The target is a DinB family protein from Phycisphaerae.

Target sequence: MVDLTTVRTLLVHNDWANGELLRCAAPLPAAPLDRPIDMGVGSLRRTLLHIYNGEHVWLQRWRRQSETPWPSEDELVAMADLSSRFTRQYQERDAFLATLTPADVARAQVYRDSKGGLFTATLGDMLLQALHHSAHHRAQAVNMLRQVGAEAPELDYMVRVRRPVAT

Starting nanobody (VHH), numbered sequentially along the chain: QVQLVETGGGLVQAGGSLRLSCAASGNIRSLLTMGWFRQAPGKQRELVAAITYFGVTYYADSVKGRFTISRDNTKGSVYLQMNSLKPEDTAVYYCAAGQILNLLTNYDYWGRGTQVTVSS

A model of the two together, with the target as the first chain:
């Protein structure tokens, strides 16, 4: 069973990991951000925007507003603007999650995907999907940062939550 | 592994100004959000102002137009310029920082606080 407390814990990691990628991308000029890389959606800028778009679209699906189209990734978004979009969306997401009871995550609901197909899944699985989608594309973003010679963050879950033992 | 140290508190007359400073040490590049909280005696601690690494800000309604938050990402410092101070601004002010782009929650690091007292 998907547990809302566990989802909230995973979202803190999700938001941390996104923030680390944005921090590492922030000093880059357009050339490395837009360098074509034969992976995923084709460049670092497009990948970071794709992560945002996925979190945006899945939030609408959680809210039963799944007619929202997948936004284009052709926009040459500035990293500061993208960070503002993430910041605003985290507030909207957290406000939505605050309306949920533990039972709500077990309830089935319908969503329409970007190709127009109708599907049913529990809200809990739809929450997990957004987390997995972002994790998948963050791994691509880390690889792209390395390929363009930028600082690449360490995004292992334990990096944020562990503490060294004093010796 | 971040330590936060506040300075700039003190006693000031109503209508006056103070500038609070907070210096971070340790892994300051991980501090994506920094902010100021305050707690008056008998009241809950409240968020006063916050700022992200990218310059996105939040202000509590009670301080909008009077307080300005800023940060220096290279130094790991955050500042609170407090103008037109009122007796109800009297509190211990705490510097706080977090590792995510969330202005409202997930502050993992806290300073020890600095007293601000506004006399009538």
């Amino acid at each position: 069973m998907v547990d809302l407390t566990t989802v909230r814990t995973l979202l803190v990691h999700n938001d941390w990991a996104n923030g680390e990628l944005l921090r590492c991308a922030a000093p880059l000029p357009a050339a490395p951000l837009d360098r074509p890389i034969d992976m995923g959606v084709g460049s670092l800028r497009r990948t970071l925007l794709h992560i945002y778009n996925g979190e945006h679209v899945w939030l609408q699906r959680w809210r039963r507003q799944s007619e929202t189209p997948w936004p284009s990734e052709d926009e040459l978004v500035a990293m500061a603007d993208l960070s503002s979009r993430f910041t605003r969306q985290y507030q909207e997401r957290d406000a939505f999650l605050a309306t949920l009871t533990p039972a709500d995550v077990a309830r089935a609901q319908v969503y329409r995907d970007s190709k127009g197909g109708l599907f049913t899944a529990t809200l809990g699985d739809m929450l997990l999907q957004a987390l997995h989608h972002s994790a998948h594309h963050r791994a691509q973003a880390v690889n792209m940062l390395r390929q363009v010679g930028a600082e690449a963050p360490e995004l292992d879950y334990m990096v944020r939550v562990r503490r060294p033992v004093a010796t | 592994q971040v330590q936060l140290v506040e300075t700039g508190g003190g006693l000031v007359q109503a209508g006056g100004s103070l500038r609070l400073s907070c210096a971070a040490s340790g892994n300051i590049r991980s501090l994506l959000t920094m902010g100021w909280f305050r707690q008056a005696p008998g009241k809950q601690r409240e968020l006063v102002a916050a700022i992200t690494y990218f310059g996105v800000t939040y202000y509590a309604d009670s301080v909008k137009g009077r307080f300005t938050i800023s940060r220096d990402n290279t130094k790991g410092s955050v500042y609170l310029q407090m103008n037109s101070l009122k007796p109800e601004d009297t509190a211990v002010y705490y510097c706080a920082a977090g590792q995510i782009l969330n202005l409202l929650t997930n502050y993992d690091y806290w300073g020890r606080g600095t007293q601000v007292t506004v006399s009538s």

The structures and outcomes described here were all predicted by modelling, and none has been checked in the laboratory.

## Variant 1: R29S/Q99R

The first variant carried R29S in CDR1 and Q99R in CDR3. Binder R29 had formed a salt bridge with target E151 and a backbone hydrogen bond with target R23, whose positive charge lay close to its own. Binder Q99 had hydrogen-bonded to target R160.

The variant ranked about level with the starting design, which remained the baseline. S29 only grazed R23, while R99 hydrogen-bonded to the backbone of R160, bringing like charges together. Each swap may have been an even trade, since S29 shed both an attraction and a repulsion and R99 gained a bond along with a repulsion.

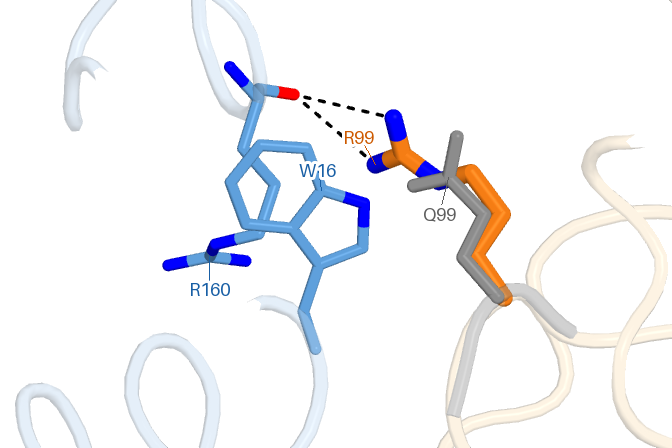
Q99R is shown with target W16 and R160, with the old side chain in gray, the new one in orange and target residues in blue. The close-ups each come from a single predicted structure, whose polar contacts are dashed; a bond that most other predictions lack is treated as absent in the text.

## Variant 2: S30D/Y53P

S30D replaced a CDR1 serine that brushed target E20, and Y53P replaced a CDR2 tyrosine that rested against target R23.

The calculation disfavored the pair, and the baseline stood. Neither new residue kept a steady contact, and the nanobody shifted. Binder L32, F54 and I100 lost target G19, L22 and D15, respectively, while CDR3 found new contacts at target W16, N18 and G19. Proline offers no aromatic face to an arginine and constrains the backbone, and aspartate may have been repelled by E20. Either could have caused the shift.

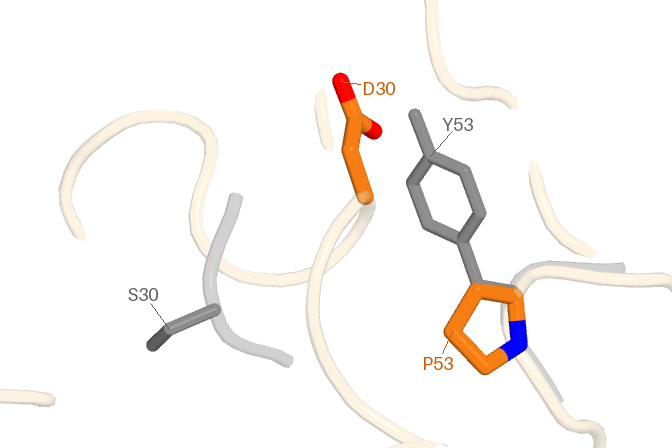
S30D/Y53P is shown with the old binder laid onto the new pose, and no target residue is near enough to be drawn.

## Variant 3: R29W/L103H/N106M

R29W changed the CDR1 arginine beside target R23 and E151. In CDR3, L103H changed a leucine lying against target T87, and N106M an asparagine in faint contact with target V12.

This variant was a far poorer predicted binder and was set aside. It could not be placed reliably on the target, so its contacts offered no explanation. Tryptophan is bulky and cannot form a salt bridge, and histidine is more polar than leucine, but the loss could not be assigned to any one swap.

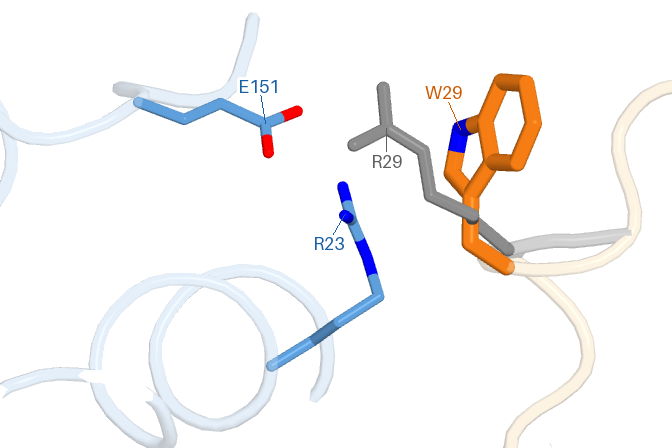
R29W is shown with target R23 and E151, with the variant laid onto the earlier design's pose.

## Variant 4: N102R

The single swap N102R lay in CDR3, where the asparagine had hydrogen-bonded to target D94.

It ranked better and became the baseline. R102 formed a salt bridge with target D15, hydrogen-bonded to the backbone of target L11, and lay against target V12 and Y90. Arginine probably suited this mixed site because its long stem can cover nonpolar surface while its charged tip reaches an acid. Those gains seemed to outweigh the nearby positive charge of target R93.

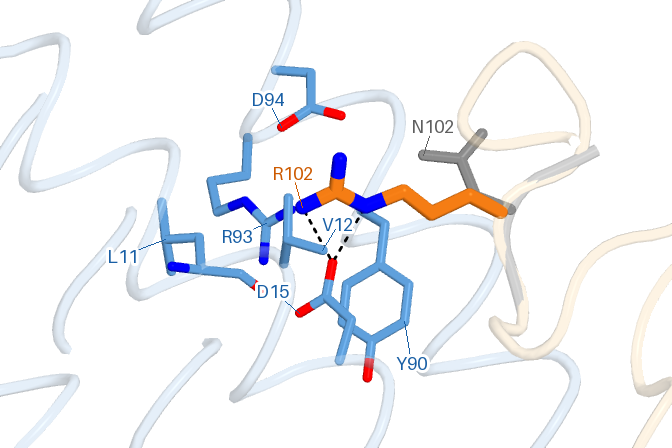
N102R is shown among target L11, V12, D15, Y90, R93 and D94.

## Variant 5: F54L/Q99W/L101T

F54L altered a CDR2 phenylalanine nestled among target L22, A26, A80 and S83. In CDR3, Q99W altered a residue now only skimming target W16 and R160, and L101T one that sat against target G19.

The calculation strongly disfavored the combination, which yielded no dependable binding mode and was dropped. Leucine may have underfilled the space of the phenylalanine ring, threonine may have been too short, or tryptophan too large. This variant could not distinguish those possibilities.

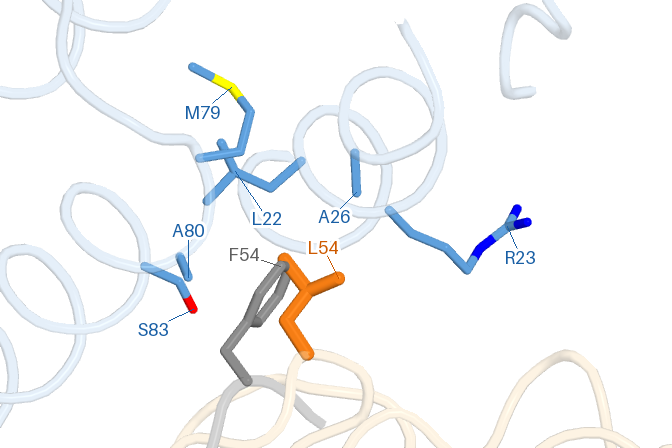
F54L is shown with target L22, R23, A26, M79, A80 and S83.

## Variant 6: I100P

I100P put proline into CDR3, in place of an isoleucine that spanned target V12, D15 and W16.

The result ranked worse, leaving the N102R design as the baseline. P100 retained only W16. Binder R102 lost V12 and its hydrogen bond to target L11, and binder L32 lost target G19, although L31 gained target R23 and L101 gained target N18 and L22. Proline restricts backbone angles and lacks an amide hydrogen, so it probably reshaped the loop and disturbed R102 as well as its own site.

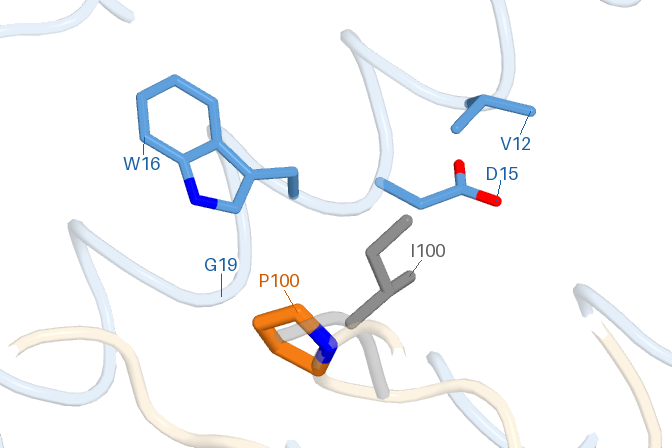
I100P is shown with target V12, D15, W16 and G19.

## Variant 7: N106L

N106L replaced the CDR3 asparagine that made only glancing contact with target V12.

The calculation had no real preference, and the swap was not kept. L106 settled against V12, as expected of two aliphatic side chains. Elsewhere, binder F54 gained target M79 and binder V56 lost target T87. The added packing may have been too peripheral to matter, or may have been offset by these adjustments.

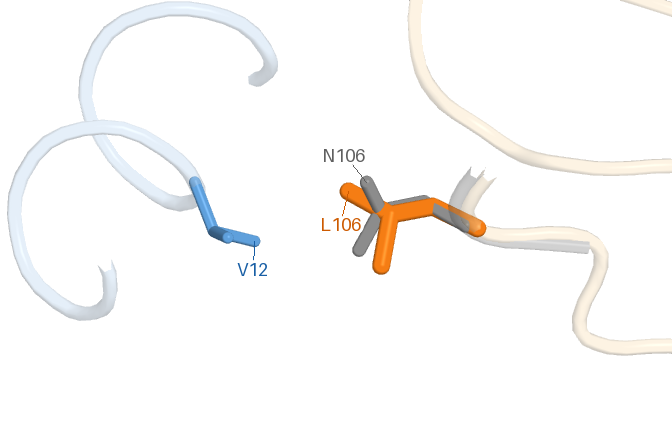
N106L is shown beside target V12.

## Variant 8: R29S/L101F/R102G

R29S removed the binder's salt bridge to target E151, and L101F enlarged the leucine next to target G19. R102G removed the side chain that engaged target L11, V12, D15 and Y90.

This variant ranked far worse and was discarded. S29 made a backbone hydrogen bond with target R23, and F101 covered target G19, L22 and S83, but G102 had no lasting contact. Binder F54 and Q99 gained target M79 and W16, respectively, while V56 lost target T87. Given the earlier gain from N102R alone, removing that arginine was the likeliest cause, though it was not isolated here.

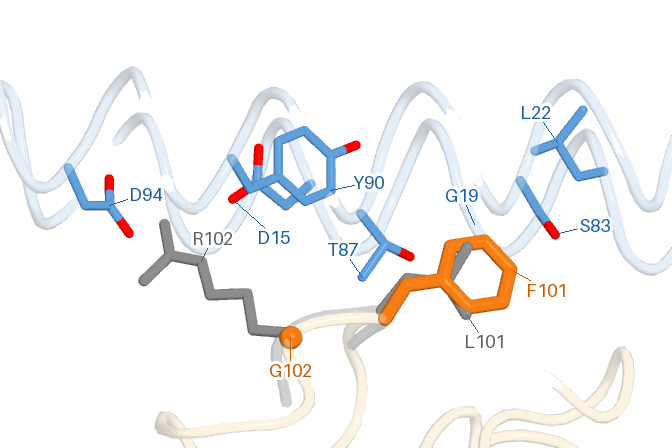
L101F/R102G is shown with target D15, G19, L22, S83, T87, Y90 and D94.

## Variant 9: L103N

L103N exchanged the CDR3 leucine against target T87 for a polar residue of similar size.

This swap alone gave a much poorer predicted binder, and the baseline was unchanged. No trustworthy pose emerged. Leucine probably covered the methyl group of T87 and helped to seat the loop, whereas an amide there would need hydrogen-bonding partners to repay the loss of water. The modest contact of L103 gave little warning of so large an effect.

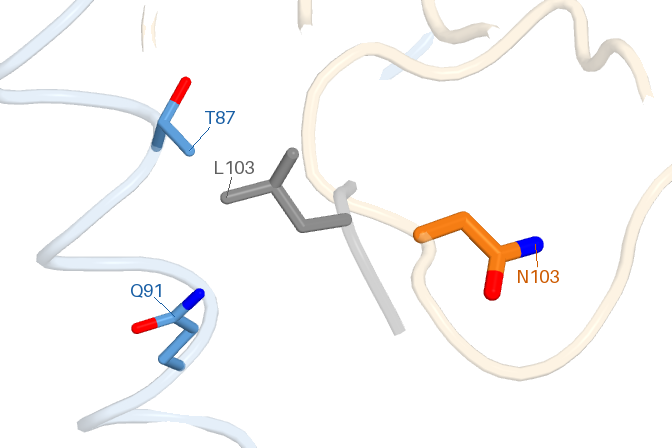
L103N is shown with target T87 and Q91, with the variant laid onto the earlier design's pose.

## Variant 10: V56S/I100E/R102Y

V56S changed a CDR2 valine touching target S84 and T87. In CDR3, I100E changed the residue across target V12, D15 and W16, and R102Y changed the arginine paired with D15.

The variant was heavily disfavored by the calculation and was not carried forward. Its position on the target was uncertain. One plausible reading was electrostatic: the swaps removed a positive partner of D15 and introduced a negative charge beside it. The smaller, polar serine could also have contributed.

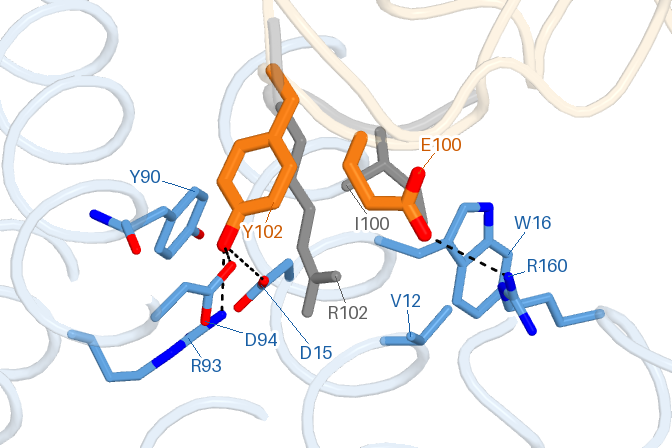
I100E/R102Y is shown with target V12, D15, W16, Y90, R93, D94 and R160.

## Variant 11: R29K/I100M

R29K kept a positive charge on the binder residue near target R23 and E151. I100M kept a hydrophobic side chain at the position touching target V12, D15 and W16.

The calculation favored this pair, and both swaps joined N102R in the baseline. K29 preserved the E151 salt bridge and lay against R23, despite their like charges. M100 touched the same residues as isoleucine had. Flexible, unbranched side chains may have fitted more comfortably, but the contacts changed too little to explain the gain or credit either swap.

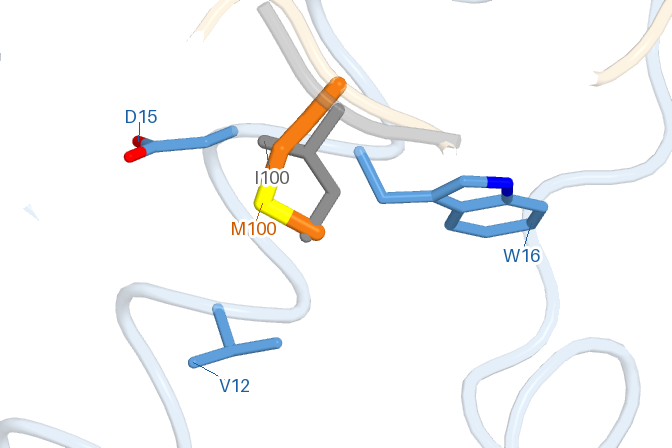
I100M is shown with target V12, D15 and W16.

## Variant 12: V56T/Q99R/M100T

V56T added a hydroxyl to the CDR2 position against target S84. Q99R lengthened the CDR3 residue that grazed target W16 and R160, and M100T shortened its neighbor, which lay on target V12, D15 and W16.

The variant was a better predicted binder, and all three swaps entered the baseline. T56 lightly touched S84 and T87, R99 hydrogen-bonded to the backbone of R160, and T100 kept D15 and W16 but not V12. The new bond may have helped, although Q99R had brought no net gain alongside R29S in variant 1. Threonine, being partly polar, may also have suited the acidic D15. Neither explanation was isolated.

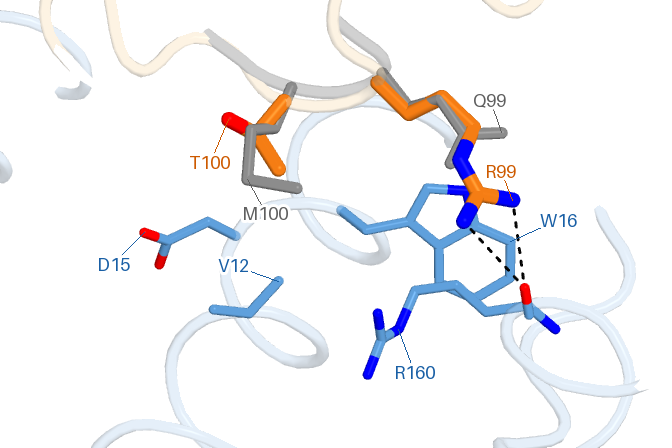
Q99R/M100T is shown with target V12, D15, W16 and R160.

## Variant 13: L103K

L103K introduced a long, positively charged side chain where the binder's leucine met target T87.

It ranked far below the baseline and was rejected. K103 still lay against T87, so the contacts did not explain the drop. Lysine gained no salt bridge, and bringing its charge into the interface may have been costly. Together with L103N, this suggested that the position needed nonpolar character, beyond simply reaching the target.

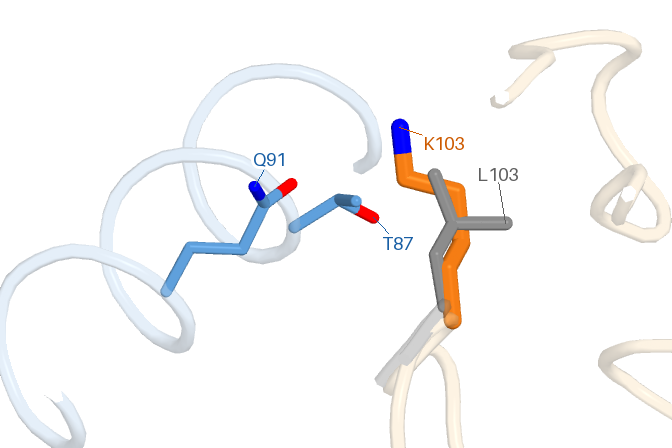
L103K is shown with target T87 and Q91.

## Variant 14: L103G/L104F

L103G removed the CDR3 side chain against target T87, while L104F enlarged the adjacent leucine, which rested on target Q91.

The pair was disfavored by the calculation, and the baseline held. G103 made no steady contact, F104 stayed on Q91, and binder Y58 picked up T87. Losing the leucine probably drove the decline. The drop was smaller than with asparagine or lysine, perhaps because glycine buried no polar side chain or because the aromatic residues partly compensated.

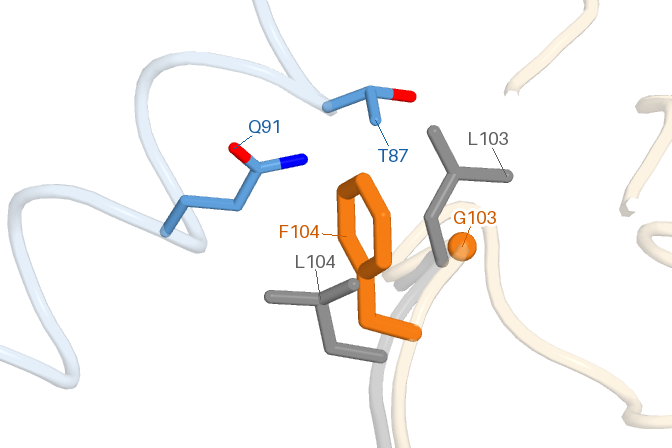
L103G/L104F is shown with target T87 and Q91.

## Variant 15: F54I/L103G

F54I replaced the CDR2 ring lying among target L22, A26, A80 and S83, and L103G again removed the leucine at target T87.

This variant ranked much worse, could not be positioned with confidence, and was not kept. Weakening two hydrophobic contacts at once probably left too little to hold the nanobody in place. The steeper fall than in variant 14 pointed toward F54I, but L104F was also absent, so the comparison was not clean.

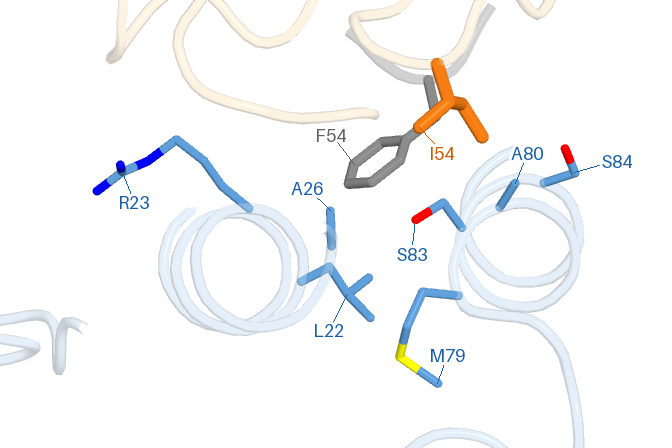
F54I is shown with target L22, R23, A26, M79, A80, S83 and S84.

## The resulting design

The best design overall was variant 12, which differed from the start by R29K/V56T/Q99R/I100T/N102R. It was a far better predicted binder than the starting nanobody, and its interface was modelled with confidence.

Final sequence: QVQLVETGGGLVQAGGSLRLSCAASGNIKSLLTMGWFRQAPGKQRELVAAITYFGTTYYADSVKGRFTISRDNTKGSVYLQMNSLKPEDTAVYYCAAGRTLRLLTNYDYWGRGTQVTVSS

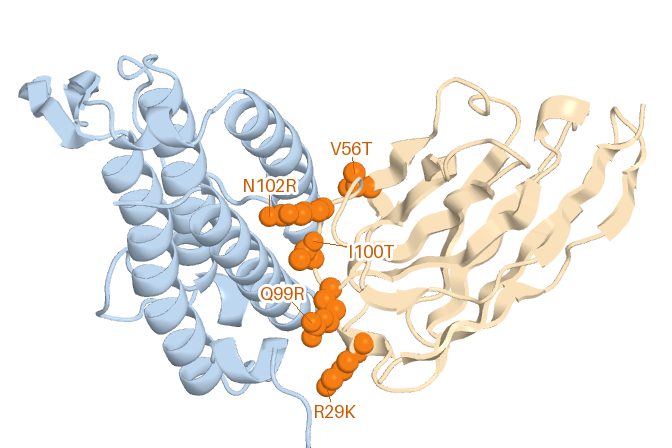
The whole final complex is shown with the target in pale blue, the binder in pale orange and the side chains that differ from the start as orange spheres.

## What the target wanted from a binder

The predictions favored a CDR3 that combined charge pairing with nonpolar packing on the target's helices. The clearest single gain came from arginine at binder position 102, which in the final model formed salt bridges with target D15 and D94 and lay against V12 and Y90. Leucine at 103, against target T87, was the clearest residue to preserve, since every variant that replaced it ranked worse. Binder L101 and L104 supported it by contacting target S83 and Q91.

Outside CDR3, the predictions favored keeping F54 against target L22, A26, A80 and S83, and Y53 against target R23, although neither was changed alone. Binder L32 also covered target G19 and R23.

Other positions allowed more choice. Isoleucine, methionine and threonine all served at 100, beside target D15 and W16. Lysine at 29, threonine at 56 and arginine at 99 arrived in favored combinations without individual proof, and the salt bridge from K29 to target E151 was absent from the final model. Leucine at 106 added no predicted benefit.

The calculations argued most directly against asparagine or lysine at 103 and proline at 100. With less certainty, they also argued against losing R102, shrinking F54, putting proline at 53, or placing an acid at 30 or 100, near the target's own acidic residues.